A tyrosine juts from a helix of the target, a CarD family transcriptional regulator from Eubacteriales, with a phenylalanine beside it and aliphatic and basic side chains nearby. A 65-residue minibinder is modelled against this site.

Target sequence: MYQVGDNIVFGSKGICRVEHVGVLEIADMPRNKMYYTLNPYFIKGSKFYTPVDNDKVIMRPVIPKDEAMKLIDDIKNIDSLWVADEKRRESEYKEAMKRCDCRELVKIIKTIYFRKQSRLKDGKKLTTIDTKYFKLAEENFYGELAISLNMDVKAVKEFVRTRVKKLVIE

Starting binder: EDEEEEERFVGMTREQLLKVVNLFDMLDPNEEAQSLLQRLMDESISEEETREVAREFAEVIRRSQ

This is the structural model for those sequences.
Amino acid sequence: MYQVGDNIVFGSKGICRVEHVGVLEIADMPRNKMYYTLNPYFIKGSKFYTPVDNDKVIMRPVIPKDEAMKLIDDIKNIDSLWVADEKRRESEYKEAMKRCDCRELVKIIKTIYFRKQSRLKDGKKLTTIDTKYFKLAEENFYGELAISLNMDVKAVKEFVRTRVKKLVIE
Amino acid sequence: EDEEEEERFVGMTREQLLKVVNLFDMLDPNEEAQSLLQRLMDESISEEETREVAREFAEVIRRSQ
Repeated sequence: MYQVGDNIVFGSKGICRVEHVGVLEIADMPRNKMYYTLNPYFIKGSKFYTPVDNDKVIMRPVIPKDEAMKLIDDIKNIDSLWVADEKRRESEYKEAMKRCDCRELVKIIKTIYFRKQSRLKDGKKLTTIDTKYFKLAEENFYGELAISLNMDVKAVKEFVRTRVKKLVIE
Repeated sequence: EDEEEEERFVGMTREQLLKVVNLFDMLDPNEEAQSLLQRLMDESISEEETREVAREFAEVIRRSQ
């Protein structure tokens, strides 16, 4: 059970801070039902309310710094997301996002970047679906790393760029 | 030193090299790397052309340092 002040990943919504744990003071709400109030770090203006026993959405702690560093050092080894049926591409991205796994986010980002370059070769723009999920995957990936490493998102992006480039060159 | 770096990439298959060039270009967008990536997207290129792309990529990396 998470406490006020905890940093968690809430499904595909990304990193949130637990603002409140308790019964919501709203008329007609069951008094014995406990909710988290979640304040997203990188989504302005919205709060999320979810039962503490919600088993439909994965919730997990933000990864610790040492796991974040291992993940960054492993980026070069993470394969692209393989999609056998183009009709299922969006659902594959959506399901991957719901797993709350940073490695799945890297797969999405790498895959969509390649598709962007492939379409550019043919004079085409990236699809609406790919544009949507590239943005979401990047926001969730770098947003979580920013919290794990205690850095702002811009600094994290530069840190990842520099460190992974060095590993590719070596 | 230059020979070791070049040998690393020259020994790669087209698919292996494509993954490396794609990652490099994604992290540090570069017109030269982008051009090399697009050449690798052609599945019909010869092994000789793949090695030529690998040598050119090693030069891109050297200049980016």

All structures and changes in binding here are computed, not measured. Each mutant is made from the running best, initially the starting binder, and substitutions always refer to the binder.

## E5R

E5, in the binder's first helix, only grazes target I169. Would the E5R mutant bind more weakly than the starting binder, or more strongly?

More strongly, the prediction says, and E5R is carried forward. Arginine donates a hydrogen bond to the backbone of I169, which probably explains the gain, even though binder D28 loses its salt bridge to target R161.

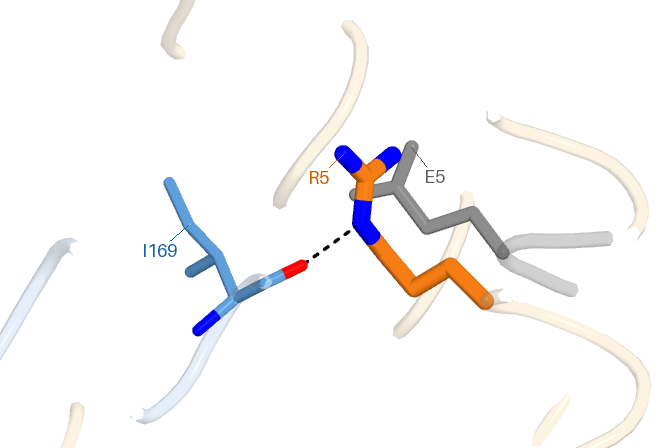
E5R beside target I169, with the old side chain gray, the new one orange and the target's residues blue. The close-ups each come from a single predicted structure, whose polar contacts are dashed; the discussion ignores those that don't recur across predictions.

## Q34R

Q34, in the binder's third helix, brushes target Y113 and Q117. How does the Q34R mutant compare with the running best?

It is predicted to bind about as well, and is not kept. Arginine rests against Q117, but that closer contact seems to add little.

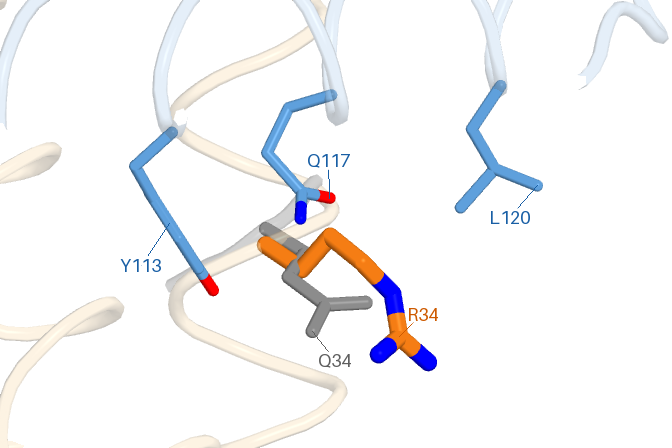
Q34R with target Y113, Q117 and L120.

## Q34W/Q65T

Binder Q34 skims target Y113 and Q117, while the binder's last residue, Q65, lies against target I169. Is binding lost with Q34W/Q65T?

Yes, predicted binding declines, and the pair is dropped. Tryptophan covers target Q117, L120 and K121, and binder D25 gains a hydrogen bond to Q117, but threonine hardly reaches I169. Either the bulky ring or the loosened chain end could be responsible.

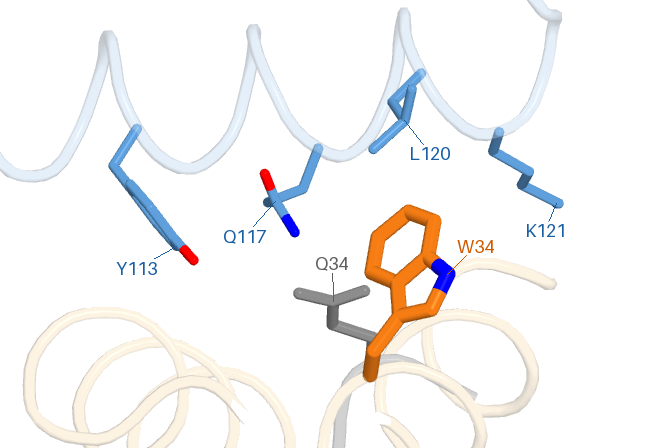
Q34W with target Y113, Q117, L120 and K121.

## V20M

V20, in the binder's second helix, just reaches target V168. How would V20M change the interaction?

It likely wouldn't, according to the prediction, so valine stays. The longer methionine does settle against V168, but the contact may be too peripheral to matter.

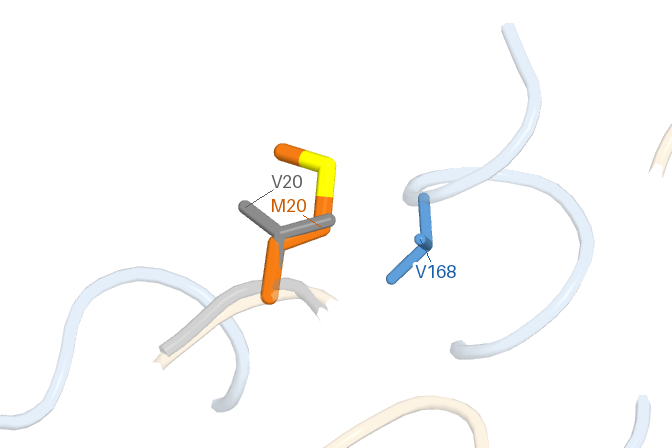
V20M with target V168.

## E59R

E59, in the binder's fourth helix, has no lasting contact with the target. If E59R were the only difference from the running best, would binding remain the same?

Yes, it is expected to stay about the same, and the substitution is not kept. Arginine finds no steady partner either. The salt bridge from binder D28 to target R161 returns, without evident benefit.

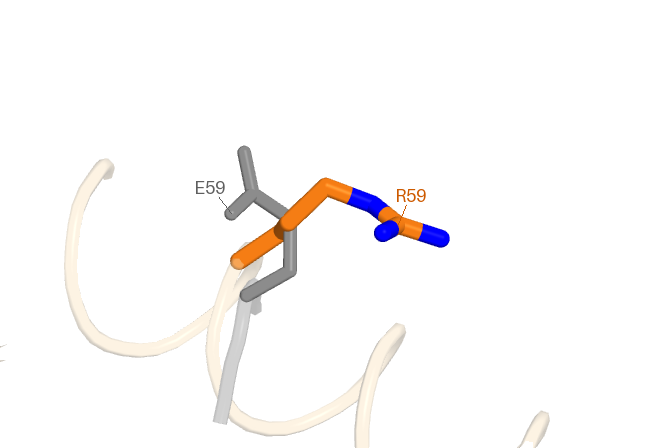
E59R, with no target residue close enough to draw.

## L23F

L23, in the binder's second helix, nestles among target K76, K110 and V168. Would L23F bind more weakly than the running best, or more strongly?

Far more weakly, by prediction, so leucine stays. Phenylalanine keeps those neighbors and adds target I75 and V164, and binder Q38 gains a hydrogen bond to the backbone of target Q117. However, binder M26 loses touch with target I109. The ring may fit this hollow poorly and displace nearby packing.

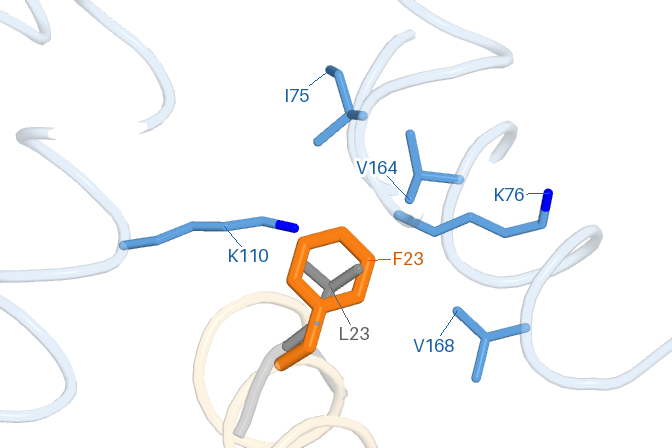
L23F among target I75, K76, K110, V164 and V168.

## L23M/L27I

Binder L23 meets target K76, K110 and V168, and binder L27, a turn along the helix, meets target R161, V164 and K165. How does L23M/L27I compare with the running best?

It binds more weakly in the model and is set aside. Both new side chains keep those partners, and hydrogen bonds appear, including one from the binder's I27 backbone to target R161. Yet binder K19, N22 and M26 lose their respective contacts with target D79, F114 and I109. Altered side-chain shapes may shift the helix, though neither substitution can be blamed alone.

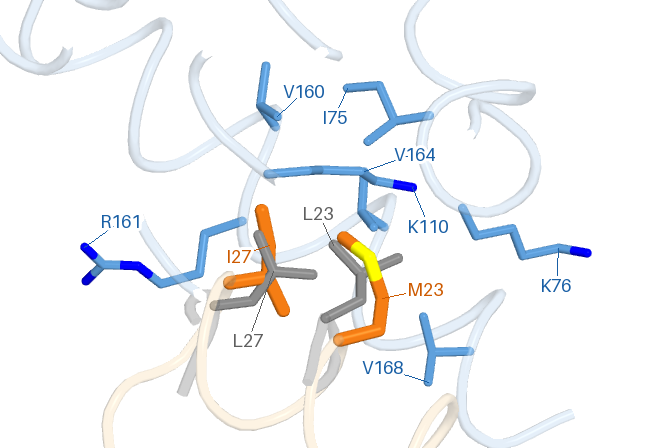
L23M/L27I with target residues including K76, K110, R161, V164 and V168.

## N22L

N22, in the binder's second helix, leans on target F114. Is binding lost with N22L?

No, a gain is predicted, and N22L joins the running best. Leucine touches both target Y113 and F114, and these aromatic rings probably suit a hydrocarbon better than a polar amide. Elsewhere, binder D28 regains its salt bridge to target R161, while binder L23 leaves target K110.

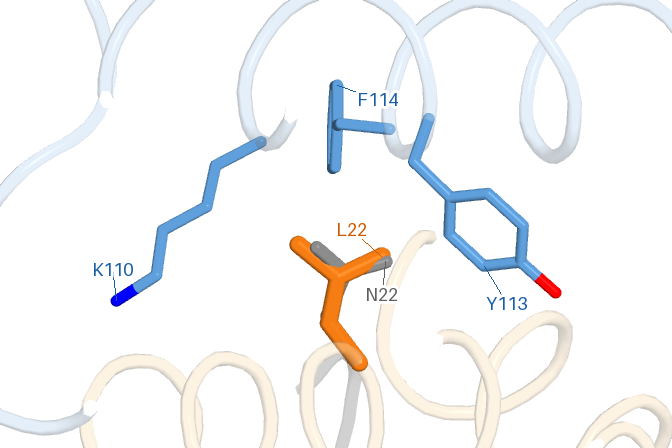
N22L with target K110, Y113 and F114.

## F24W/Q38F

F24, in the binder's second helix, touches target K165 and I169, and Q38, in its third, touches target K121. How would F24W/Q38F change the interaction?

It is predicted to strengthen it, and both substitutions are carried forward. The old partners remain, with tryptophan adding target V168 and phenylalanine adding target Q117 and L120. Binder L23 and Q34 give up their packing against V168 and Q117, respectively. The larger rings plausibly bury more nonpolar surface, but their contributions cannot be separated.

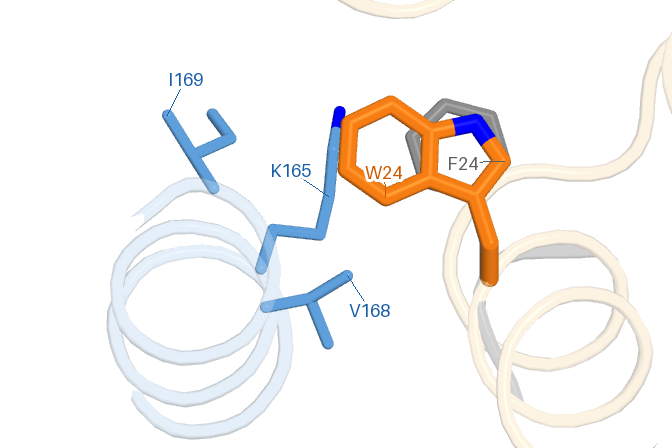
F24W with target K165, V168 and I169.

## D2E/Q34R

D2, in the binder's first helix, has no stable target contact, and binder Q34 now hydrogen-bonds to target Q117. If D2E/Q34R were the only difference, would binding remain the same?

Yes, computed binding is about level, and the running best stands. Glutamate stays unengaged, arginine trades the hydrogen bond for contact with target L120, and binder M26 slips off target K110. Again, arginine at position 34 appears to offer no advantage.

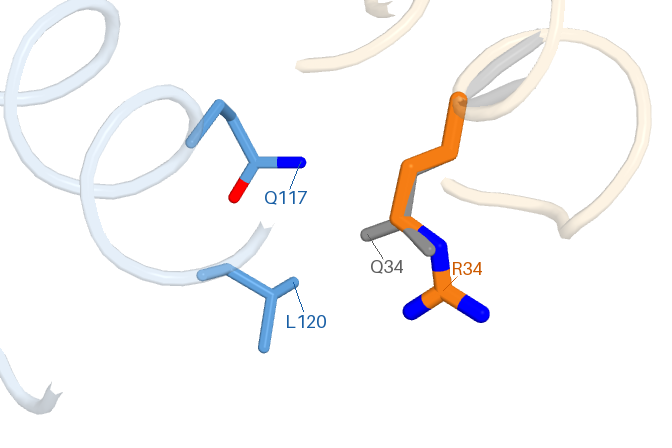
Q34R with target Q117 and L120.

## R5F/Q34F

Binder R5 lies against target I169 and hydrogen-bonds to its backbone, while binder Q34 bonds to target Q117. Would R5F/Q34F bind more weakly or more strongly?

More weakly, the model suggests, so neither is kept. Binder F5 still touches I169 and F34 meets target Q117 and L120, but neither ring can make the old hydrogen bonds. Binder F38 also loses Q117 and L120, as though the rings compete for one surface, and binder Q65 leaves I169. Any of these losses could contribute.

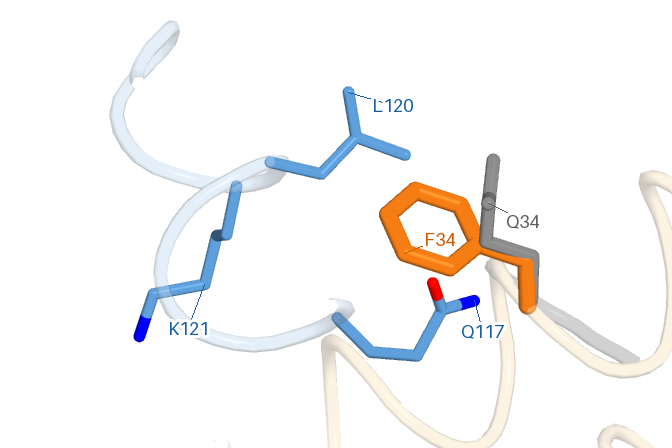
Q34F with target Q117, L120 and K121.

## D28E

D28, in the loop after the binder's second helix, forms salt bridges with target R161 and K165 and rests against the latter. Is binding lost with D28E?

No, it is predicted to be preserved, and aspartate stays. Glutamate keeps both salt bridges without the packing against K165, suggesting that either length of acidic side chain can reach these flexible basic partners.

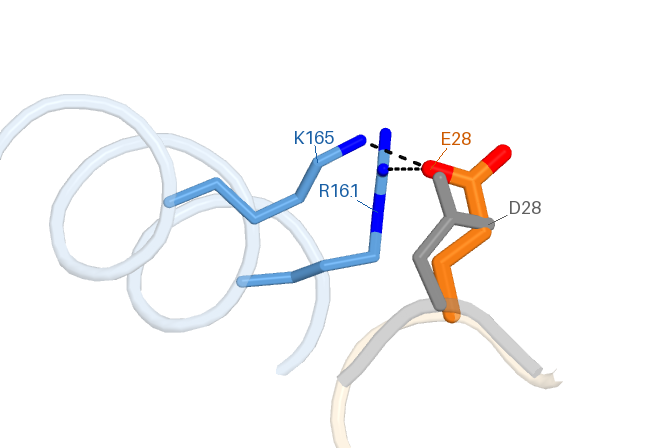
D28E with target R161 and K165.

## D25E

D25, in the binder's second helix, sits against target Y113 and hydrogen-bonds to it through both backbone and side chain. How would D25E change the interaction?

Little change is expected, and the running best stands. Glutamate retains the side-chain bond and packing, which apparently suffice, although the backbone bond disappears and binder M26 loses target K110.

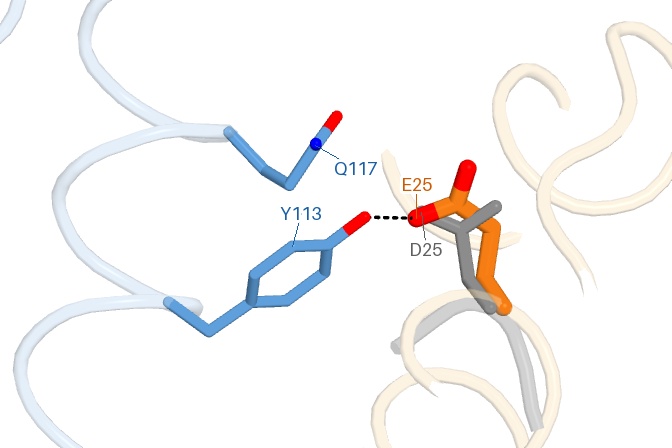
D25E with target Y113 and Q117.

## D25L

Binder D25 still holds target Y113 through packing and hydrogen bonds. How would the nonpolar substitution D25L affect binding?

Hardly at all in the prediction, and it is not adopted. Leucine loses the side-chain bond, keeps the backbone bond and lies against target Y113 and Q117, while binder M26 again leaves target K110. The charge seems dispensable, perhaps because added packing compensates.

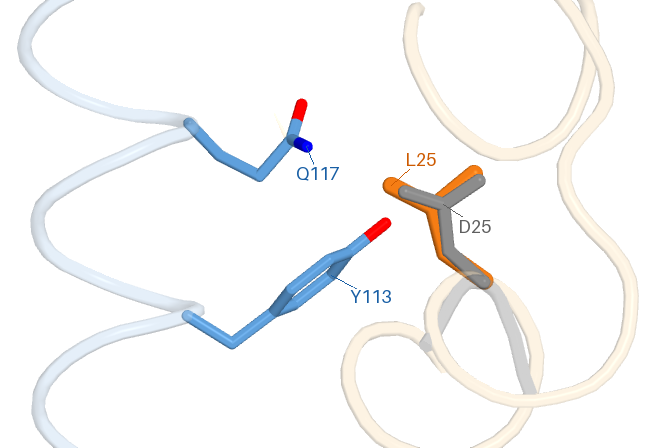
D25L with target Y113 and Q117.

## M26D/M41Y

M26, in the binder's second helix, tucks against target I109, K110 and Y113. M41, in its third, meets target F114, Q117 and S118. If M26D/M41Y were the only difference, would binding remain the same?

No, predicted binding falls sharply, and both methionines stay. Tyrosine keeps the contacts of M41, adds target K121 and bonds to the F114 backbone. Aspartate retains only Y113 and sits near the like charge of target E138. Lost packing and repulsion make M26D the likelier cause, although it is not tested alone.

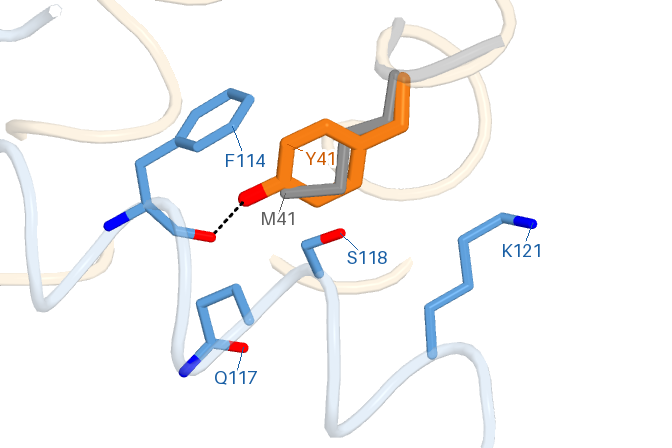
M41Y with target F114, Q117, S118 and K121.

## L23Y/L27Q

Binder L23 now touches target K76 and V164, and binder L27 touches target R161, V164 and K165. Would L23Y/L27Q bind more weakly or more strongly?

Much more weakly, as modelled, and the pair is discarded. Tyrosine adds target I75 and K110, but binder M26 loses target I109, echoing L23F and again suggesting that a ring fits badly. Glutamine keeps the partners of L27, though its polar amide beside V164 may add to the cost.

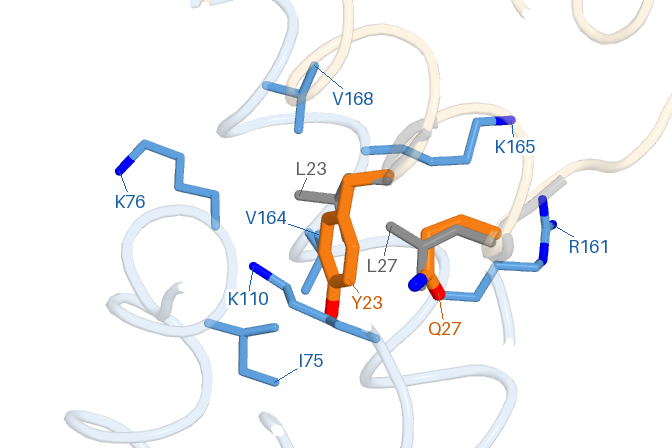
L23Y/L27Q with target residues including I75, K76, K110, R161, V164 and K165.

## R8W/M26V

R8, in the binder's first helix, hydrogen-bonds to the backbone of target V168, I169 and E170. Binder M26 contacts target I109, K110 and Y113. How does R8W/M26V compare with the running best?

It is predicted to bind more weakly and is not kept. Tryptophan merely lies against E170, the shorter valine reaches only Y113, and binder Q65 loses I169. Missing hydrogen bonds, reduced packing or both could explain the decline.

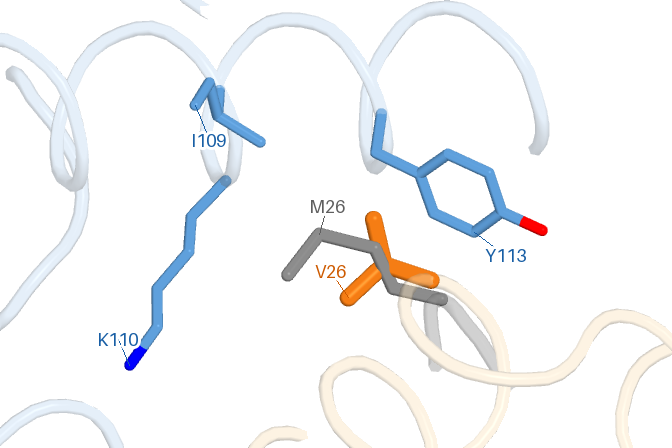
M26V with target I109, K110 and Y113.

## What does this target want from a binder?

The best design overall is E5R/N22L/F24W/Q38F, predicted to bind far better than the start, with a confidently modelled interface.

Its sequence: EDEEREERFVGMTREQLLKVVLLWDMLDPNEEAQSLLFRLMDESISEEETREVAREFAEVIRRSQ

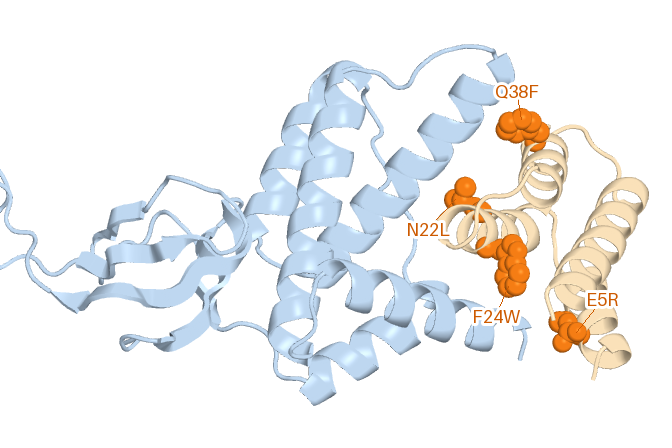
The final complex, with the target pale blue, the binder pale orange and the side chains that differ from the start as orange spheres.

The predictions favor a nonpolar face on the binder's second helix: leucine at 22 against target Y113 and F114, leucines at 23 and 27 around target V164, and methionine at 26 reaching target I109. Every mutant that loses that last contact has weaker predicted binding. Tryptophan at 24 and phenylalanine at 38 are favored as a pair.

Around this core, the favored binder has arginines at 5 and 8 bonding to the backbone at the target's chain end, lysine at 19 paired with target D79, and an acidic residue at 28 facing target R161 and K165. Binder positions 2, 20, 25 and 59 tolerate the substitutions tried.

The predictions argue against an aromatic ring at binder position 23. On the less certain evidence of paired substitutions, they also disfavor a short or acidic residue at 26 and aromatics at 5, 8 or 34.